# Fitting a nanobody to an Aha1-like domain

The binder covers a patch of strands and nearby loops, where proline and aromatic side chains lie among charged ones. This surface belongs to an Activator of Hsp90 ATPase homologue 1/2-like C-terminal domain-containing protein from Rhodobacterales. Nothing here is measured: structures and binding effects alike are computed.

Target: MPDIRLEREFNVTQERLFDFVTKRASVLEWFGYEGMTFPADEMDFSRTGPWFLEMVSKEGNTMKLSGHVTHVDRPKTVGFTWGWHDPEDKRGPESHVMFTVMETAKGAKLIIDHRELPDEEAATGHNSGWTYALGTITRILQS

Starting nanobody: EVQLVESGGGLVQAGGSLRLSCVASGITVSESELAWYRQPPGNERDWVATITPTKLYYADSVKGRFTVSRDNAKNTLYLQMNSLEPEDTATYYCWDVRKRIWGQGTLVTVSS

Here is the predicted structure of the unmutated complex.
């Protein structure tokens, strides 16, 4: 039952934060770790339907992630499925992510809920990845 | 060369049913990730459903009314549409998710 929940507040409007974490161009700015590149994608959390992202780390390791955006309620919530592919392009265990964006007195808050991860090792790794992504989002949205 | 050809569209009364077909060449339907999209008049294309080798996904607006299936021997994808409503009126497209190839579309008109 290793679920993840992270929160971070930003000094931007609810709509700007929601669009920044969902629209393709913005997602490709904050997704992953430093030096990661995206040779192919159909990334877009702002519309329902299938998505995928092919990634290459700065060390040259290739990775692929895919899912389906199942629910969008702009500027408040988006839900999508999440599954890593092995080197033979077989999709592994599916988990579920929800972004919630709430207005606050100082701007807006992003809540990331990632549920149904297969084990504690996956939860620890994804917690680290989301924490890094939140840091990147903070750096980009601070002007 | 990958080609996807939709057929089966037409005029149907509200509450009726219709089955769309998407005949594929250049890919193997049973090993592909294929989707149905629809474009209502004057609007953008909306996702309807996806079939993968192991999973089915449906947009909330069609769950319980539409069913995706395939016939591997005919290399064909189907969309069974039941309990049709006027808002289902659209041009329906077949889409290969990984190869990013659209079919030409088939028009479905649902009259009230």
């Amino acid at each position: 039952m290793p679920d993840i929940r992270l929160e971070r507040e930003f000094n931007v409007t609810q709509e700007r934060l929601f669009d920044f974490v969902t629209k393709r161009a913005s997602v490709l700015e904050w997704f992953g770790y430093e030096g990661m590149t995206f040779p192919a994608d159909e990334m877009d959390f702002s519309r329902t339907g299938p998505w995928f992202l092919e990634m290459v780390s700065k060390e040259g390791n290739t990775m692929k992630l895919s899912g389906h955006v199942t629910h969008v309620d702009r500027p408040k919530t988006v839900g999508f499925t999440w599954g890593w592919h092995d080197p033979e392009d077989k999709r592994g265990p599916e988990s579920h992510v929800m972004f919630t964006v709430m207005e606050t007195a100082k701007g807006a808050k992003l809540i990331i809920d990632h549920r149904e991860l297969p084990d504690e090792e996956a939860a620890t790794g994804h917690n680290s990845g989301w924490t890094y992504a939140l840091g990147t989002i903070t750096r980009i949205l601070q002007s | 060369e990958v080609q996807l050809v939709e057929s089966g569209g037409g005029l149907v009364q509200a509450g009726g049913s219709l089955r769309l077909s998407c005949v594929a060449s250049g890919i193997t339907v049973s090993e592909s990730e294929l989707a149905w999209y629809r474009q209502p008049p004057g609007n953008e294309r909306d996702w309807v459903a996806t079939i993968t080798p192991t999973k089915l996904y449906y947009a909330d607006s069609v769950k319980g009314r539409f069913t995706v299936s395939r016939d591997n021997a005919k290399n064909t994808l189907y969309l069974q549409m039941n309990s049709l409503e006027p808002e289902d009126t659209a041009t329906y497209y077949c889409w290969d998710v990984r190869k990013r190839i659209w079919g030409q579309g088939t028009l479905v008109t649902v009259s009230s």

Numbering is sequential along each chain, not an antibody scheme. Every replacement is made in the binder's current lead, initially the starting nanobody.

## Round 1

CDR1's E33 grazes target P50 and H68, while CDR3's R98 forms a salt bridge with target D89 but sits near the like-charged K64. After E to S at position 33 and R to M at position 98, does the nanobody bind more or less avidly?

Less avidly, the prediction suggests, and no reliable pose emerges. Losing the salt bridge may contribute, but the two replacements cannot be separated.

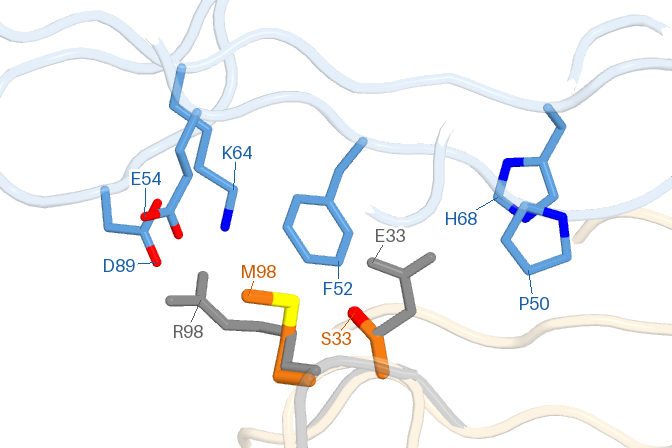
Replacements at positions 33 and 98, overlaid on the earlier pose near target P50, H68 and D89, with old side chains gray, new ones orange and target residues blue. Dashes in these pictures mark polar contacts in a single prediction; some don't hold up in repeat predictions, and the text doesn't count them.

## Round 2

Suppose we make E to D at position 33, shortening the acid that grazes target P50 and H68, and T to Q at position 52, a CDR2 site without steady contact. Would binding be poorer?

No, it is predicted to be better, and this becomes the current lead. D33 brushes target R91, Q52 brushes target H68 and E94, and binder Y57 loses its hydrogen bond to E94. Such light contacts hardly explain the gain.

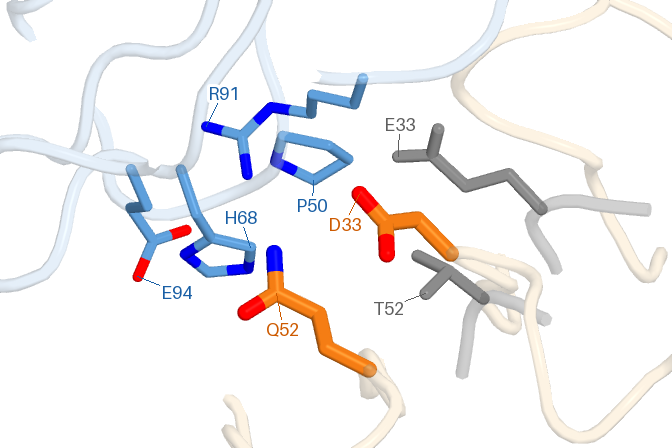
Replacements at positions 33 and 52, with target P50, H68, R91 and E94.

## Round 3

Binder R98 now rests against target H85. Does R to W at position 98 damage binding?

It does; predicted binding suffers badly, with no trustworthy pose. A rigid double ring may fit poorly where a flexible, charged chain lay.

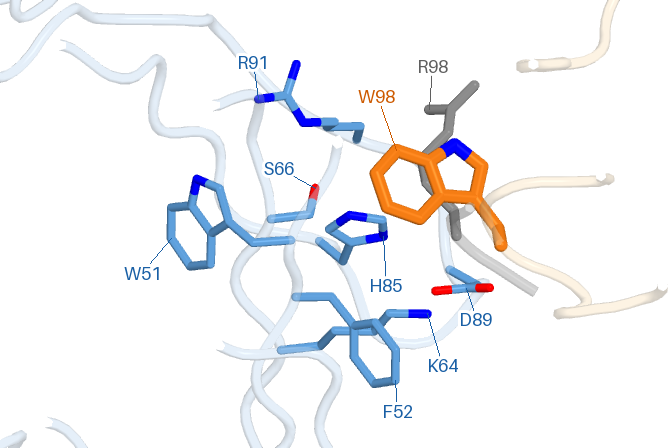
R to W at position 98, with target H85, D89 and R91.

## Round 4

Beside R98 and its contact with target H85, binder K99 just reaches target D89. Weaker or stronger: the binder with R to E at position 98 and K to Y at position 99?

Much weaker in the model, and its placement is uncertain. Removing two positive charges and adding a negative one near D89 is plausibly unfavorable.

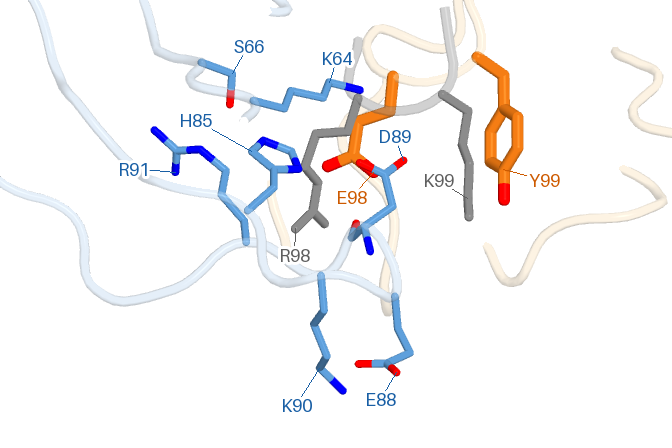
Replacements at positions 98 and 99, with target H85, E88 and D89.

## Round 5

With R to D at position 98 alone, replacing the arginine against target H85, does the variant hold on as well?

No, it is expected to hold far less well, and lacks a dependable pose. Both acids and neutral residues have now fared poorly here, suggesting that arginine's reach and positive charge matter.

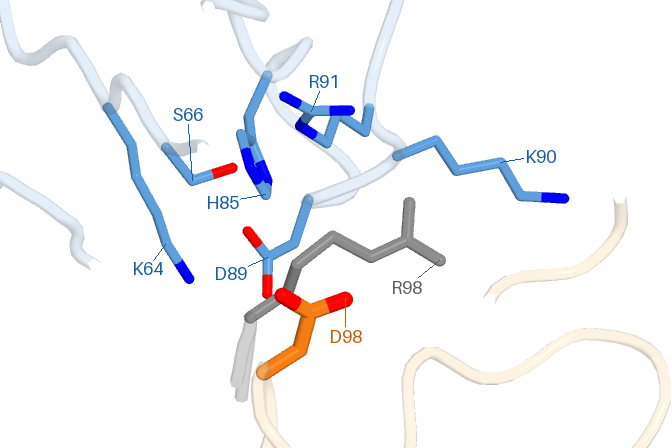
R to D at position 98, with target K64, H85 and D89.

## Round 6

In CDR2, Y57 lies against target H68 and T70. After Y to D at position 57, is binding more or less avid?

Far less avid by prediction, with no convincing pose. A short acid probably cannot cover the surface that tyrosine does.

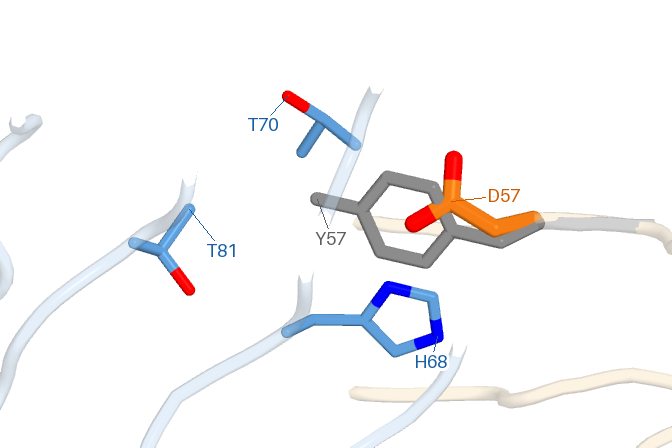
Y to D at position 57, overlaid on the earlier pose with target H68, T70 and T81.

## Round 7

Binder Q52 skims target H68 and E94, and R98 leans on target H85. Would Q to T at position 52 with R to S at position 98 make a poorer binder?

Yes, a much poorer one as modelled, without a settled pose. Losing arginine seems the likelier cause, though reverting position 52 may contribute.

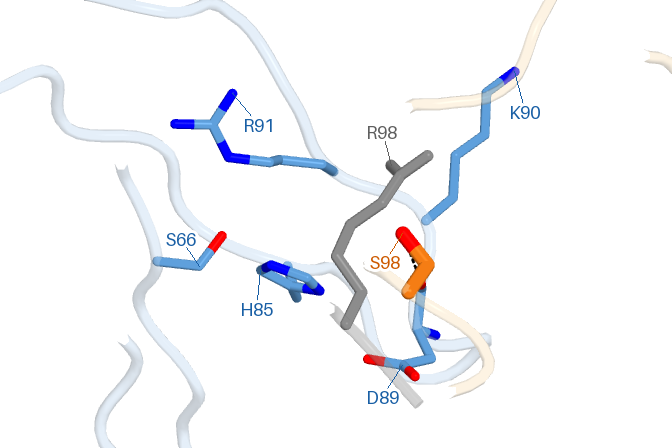
R to S at position 98, with target H85, D89 and R91.

## Round 8

CDR3's R100 presses against target A40 and F52. Does R to N at position 100 harm binding?

It doesn't; predicted binding improves greatly, giving a new current lead. N100 keeps the F52 contact, binder D33 gains a salt bridge with target R91, and binder W95 settles onto target P50 and F52. The smaller side chain may let the surrounding interface fit more closely.

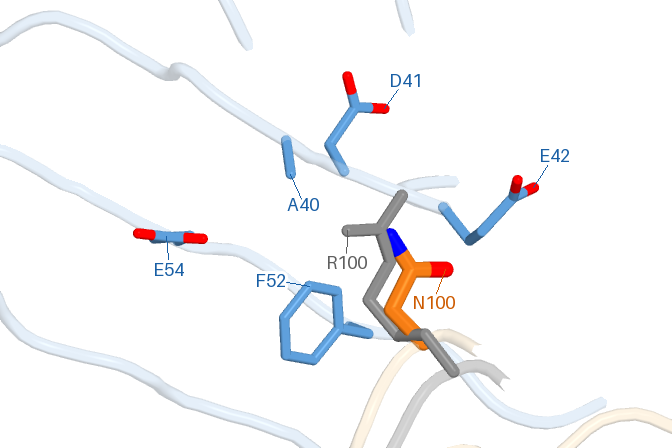
R to N at position 100, with target A40, E42 and F52.

## Round 9

Binder Y57 covers target H68, and CDR3's V97 sits on target P50. Weaker or stronger: Y to R at position 57 with V to M at position 97?

Much weaker, the model indicates, and it finds no reliable pose. Losing the ring against H68 is a plausible cause, but this pair alone cannot establish that.

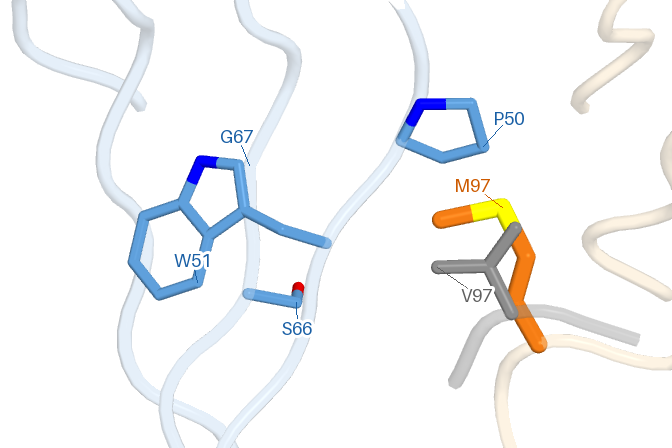
V to M at position 97, with target P50, S66 and G67.

## Round 10

CDR2's T50 and Y57 both contact target H68, with T50 hydrogen bonding to it. With T to V at position 50 and Y to W at position 57, does the variant hold on as well?

No, its predicted hold is far weaker. Both new residues touch H68, and V50 also meets target P50, but valine has no hydroxyl for the hydrogen bond. The binder's framework gains polar contacts with target R47 and T48, while D33 loses target R91 and V97 loses P50. Nonpolar contact with H68 apparently is not enough.

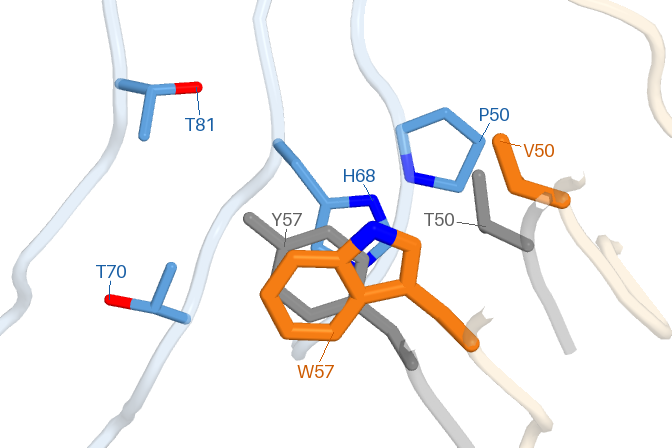
Replacements at positions 50 and 57, with target P50, H68 and T70.

## Round 11

Binder D33 pairs with target R91, while Q52 grazes R91 and target H68. After D to I at position 33 and Q to Y at position 52, is binding more or less avid?

Far less avid, according to the prediction. Y52 lies against H68 and R91 and hydrogen bonds to the target's G67 backbone, but I33 makes only glancing contacts. Binder R98 trades its R91 contact for a salt bridge with target D89. Losing the charge pair at position 33 may outweigh these additions.

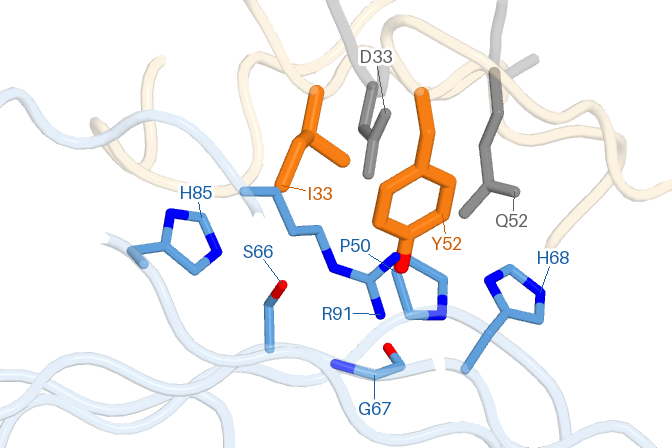
Replacements at positions 33 and 52, with target G67, H68 and R91.

## Round 12

Binder V97 touches target P50, and N100 touches target F52. Would V to L at position 97 with N to R at position 100 make a poorer binder?

Yes, a far poorer one is predicted. Both contacts persist, but the pose shifts: binder D33 loses its salt bridge and W95 leaves target E42 and P50. This largely undoes round 8's gains, pointing to arginine without clearing leucine.

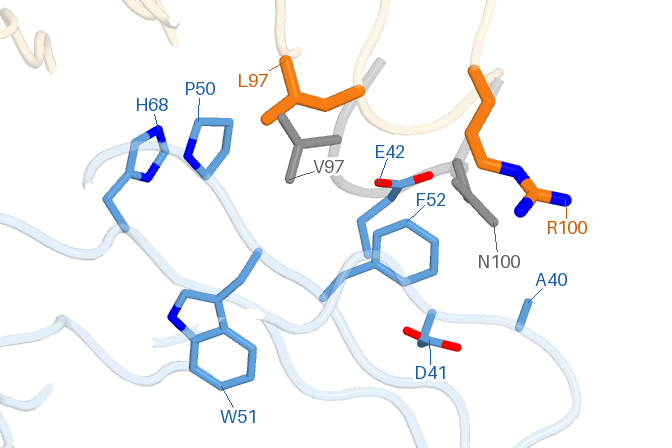
Replacements at positions 97 and 100, with target E42, P50 and F52.

## Round 13

Binder Y57 rests on target H68, and N100 on target F52. Do Y to K at position 57 and N to M at position 100 damage binding?

They do, severely, in a prediction that leaves the pose uncertain. Either the lost ring or the longer chain at position 100 could be responsible.

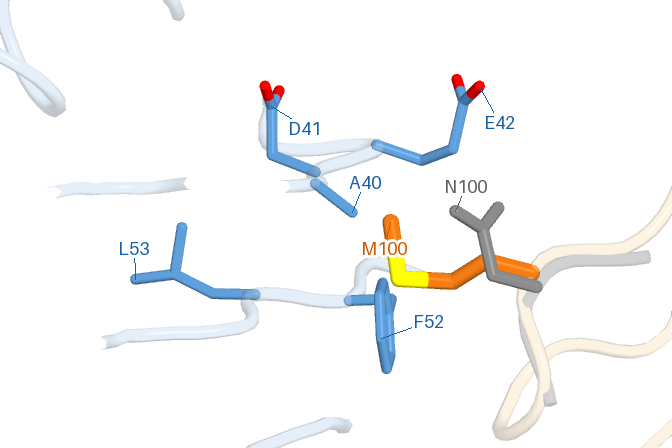
N to M at position 100, overlaid on the earlier pose with target A40, E42 and F52.

## Round 14

CDR1's V29 has no steady target contact, while V97 sits on target P50. Weaker or stronger: V to L at position 29 with V to M at position 97?

Stronger, as computed, and this becomes the current lead. L29 still makes no steady contact, but M97 spans target P50, S66 and R91. Binder R98 gives up packing on target H85 and a hydrogen bond to the D89 backbone. Methionine's reach may explain the gain, which would implicate R57 in round 9, although L29 could help indirectly.

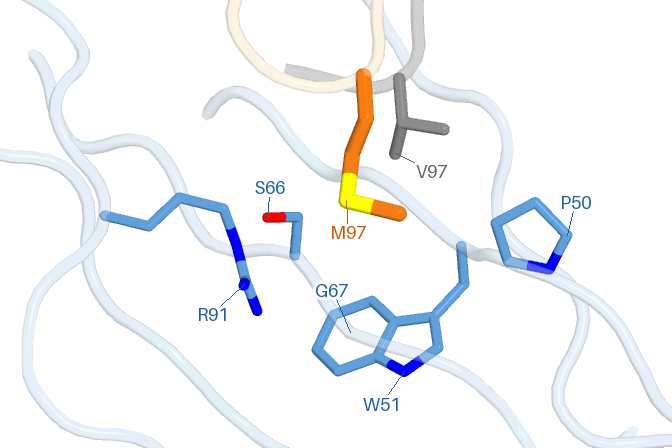
V to M at position 97, with target P50, S66 and R91.

## Round 15

CDR3's W95 lies across target E42, P50 and F52. With W to Y at position 95, does the variant hold on as well?

No, it is predicted to hold far less well, and no credible pose appears. Tyrosine's single ring probably cannot span the same patch.

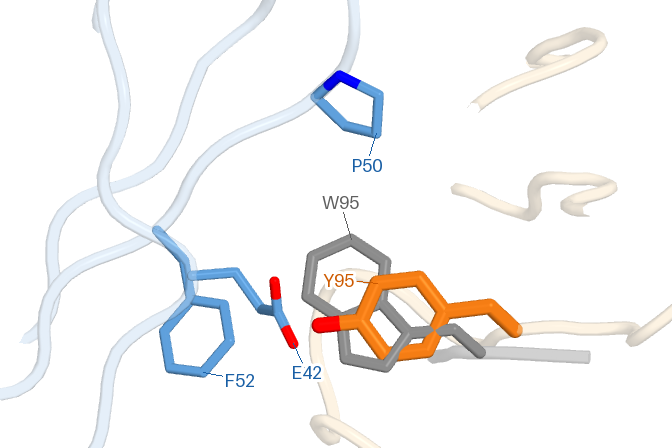
W to Y at position 95, with target E42, P50 and F52.

## What this target wants

The best design carries the replacements from rounds 2, 8 and 14. Its predicted binding far exceeds the starting nanobody's, and its interface is confidently modelled.

Final nanobody: EVQLVESGGGLVQAGGSLRLSCVASGITLSESDLAWYRQPPGNERDWVATIQPTKLYYADSVKGRFTVSRDNAKNTLYLQMNSLEPEDTATYYCWDMRKNIWGQGTLVTVSS

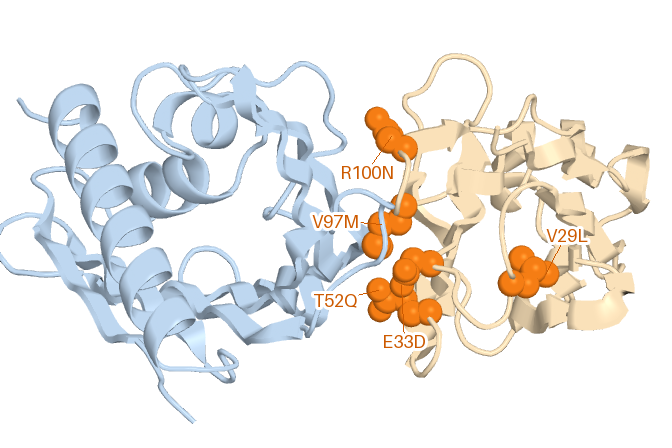
The final complex, with the target pale blue, the binder pale orange and changed side chains as orange spheres.

The predictions favor covering target P50 and F52 with broad or flexible nonpolar side chains: binder W95 and M97, joined at P50 by framework Y37 and W47. Compact, neutral N100 suits the spot beside F52. At target H68, they favor the hydroxyl of binder T50 and the ring of Y57.

Complementary charges complete the modelled interface: binder D33 with target R91, K55 with target E94, and K99 with target D89. Binder R98 lies against D89 and R91, with a backbone hydrogen bond to target H85.

The predictions argue against replacing R98, putting a charge at position 57, shrinking W95 or returning to a long side chain at position 100. Removing the acid at position 33 or the hydroxyl at position 50 also looks unwise, though both were tested only alongside other replacements.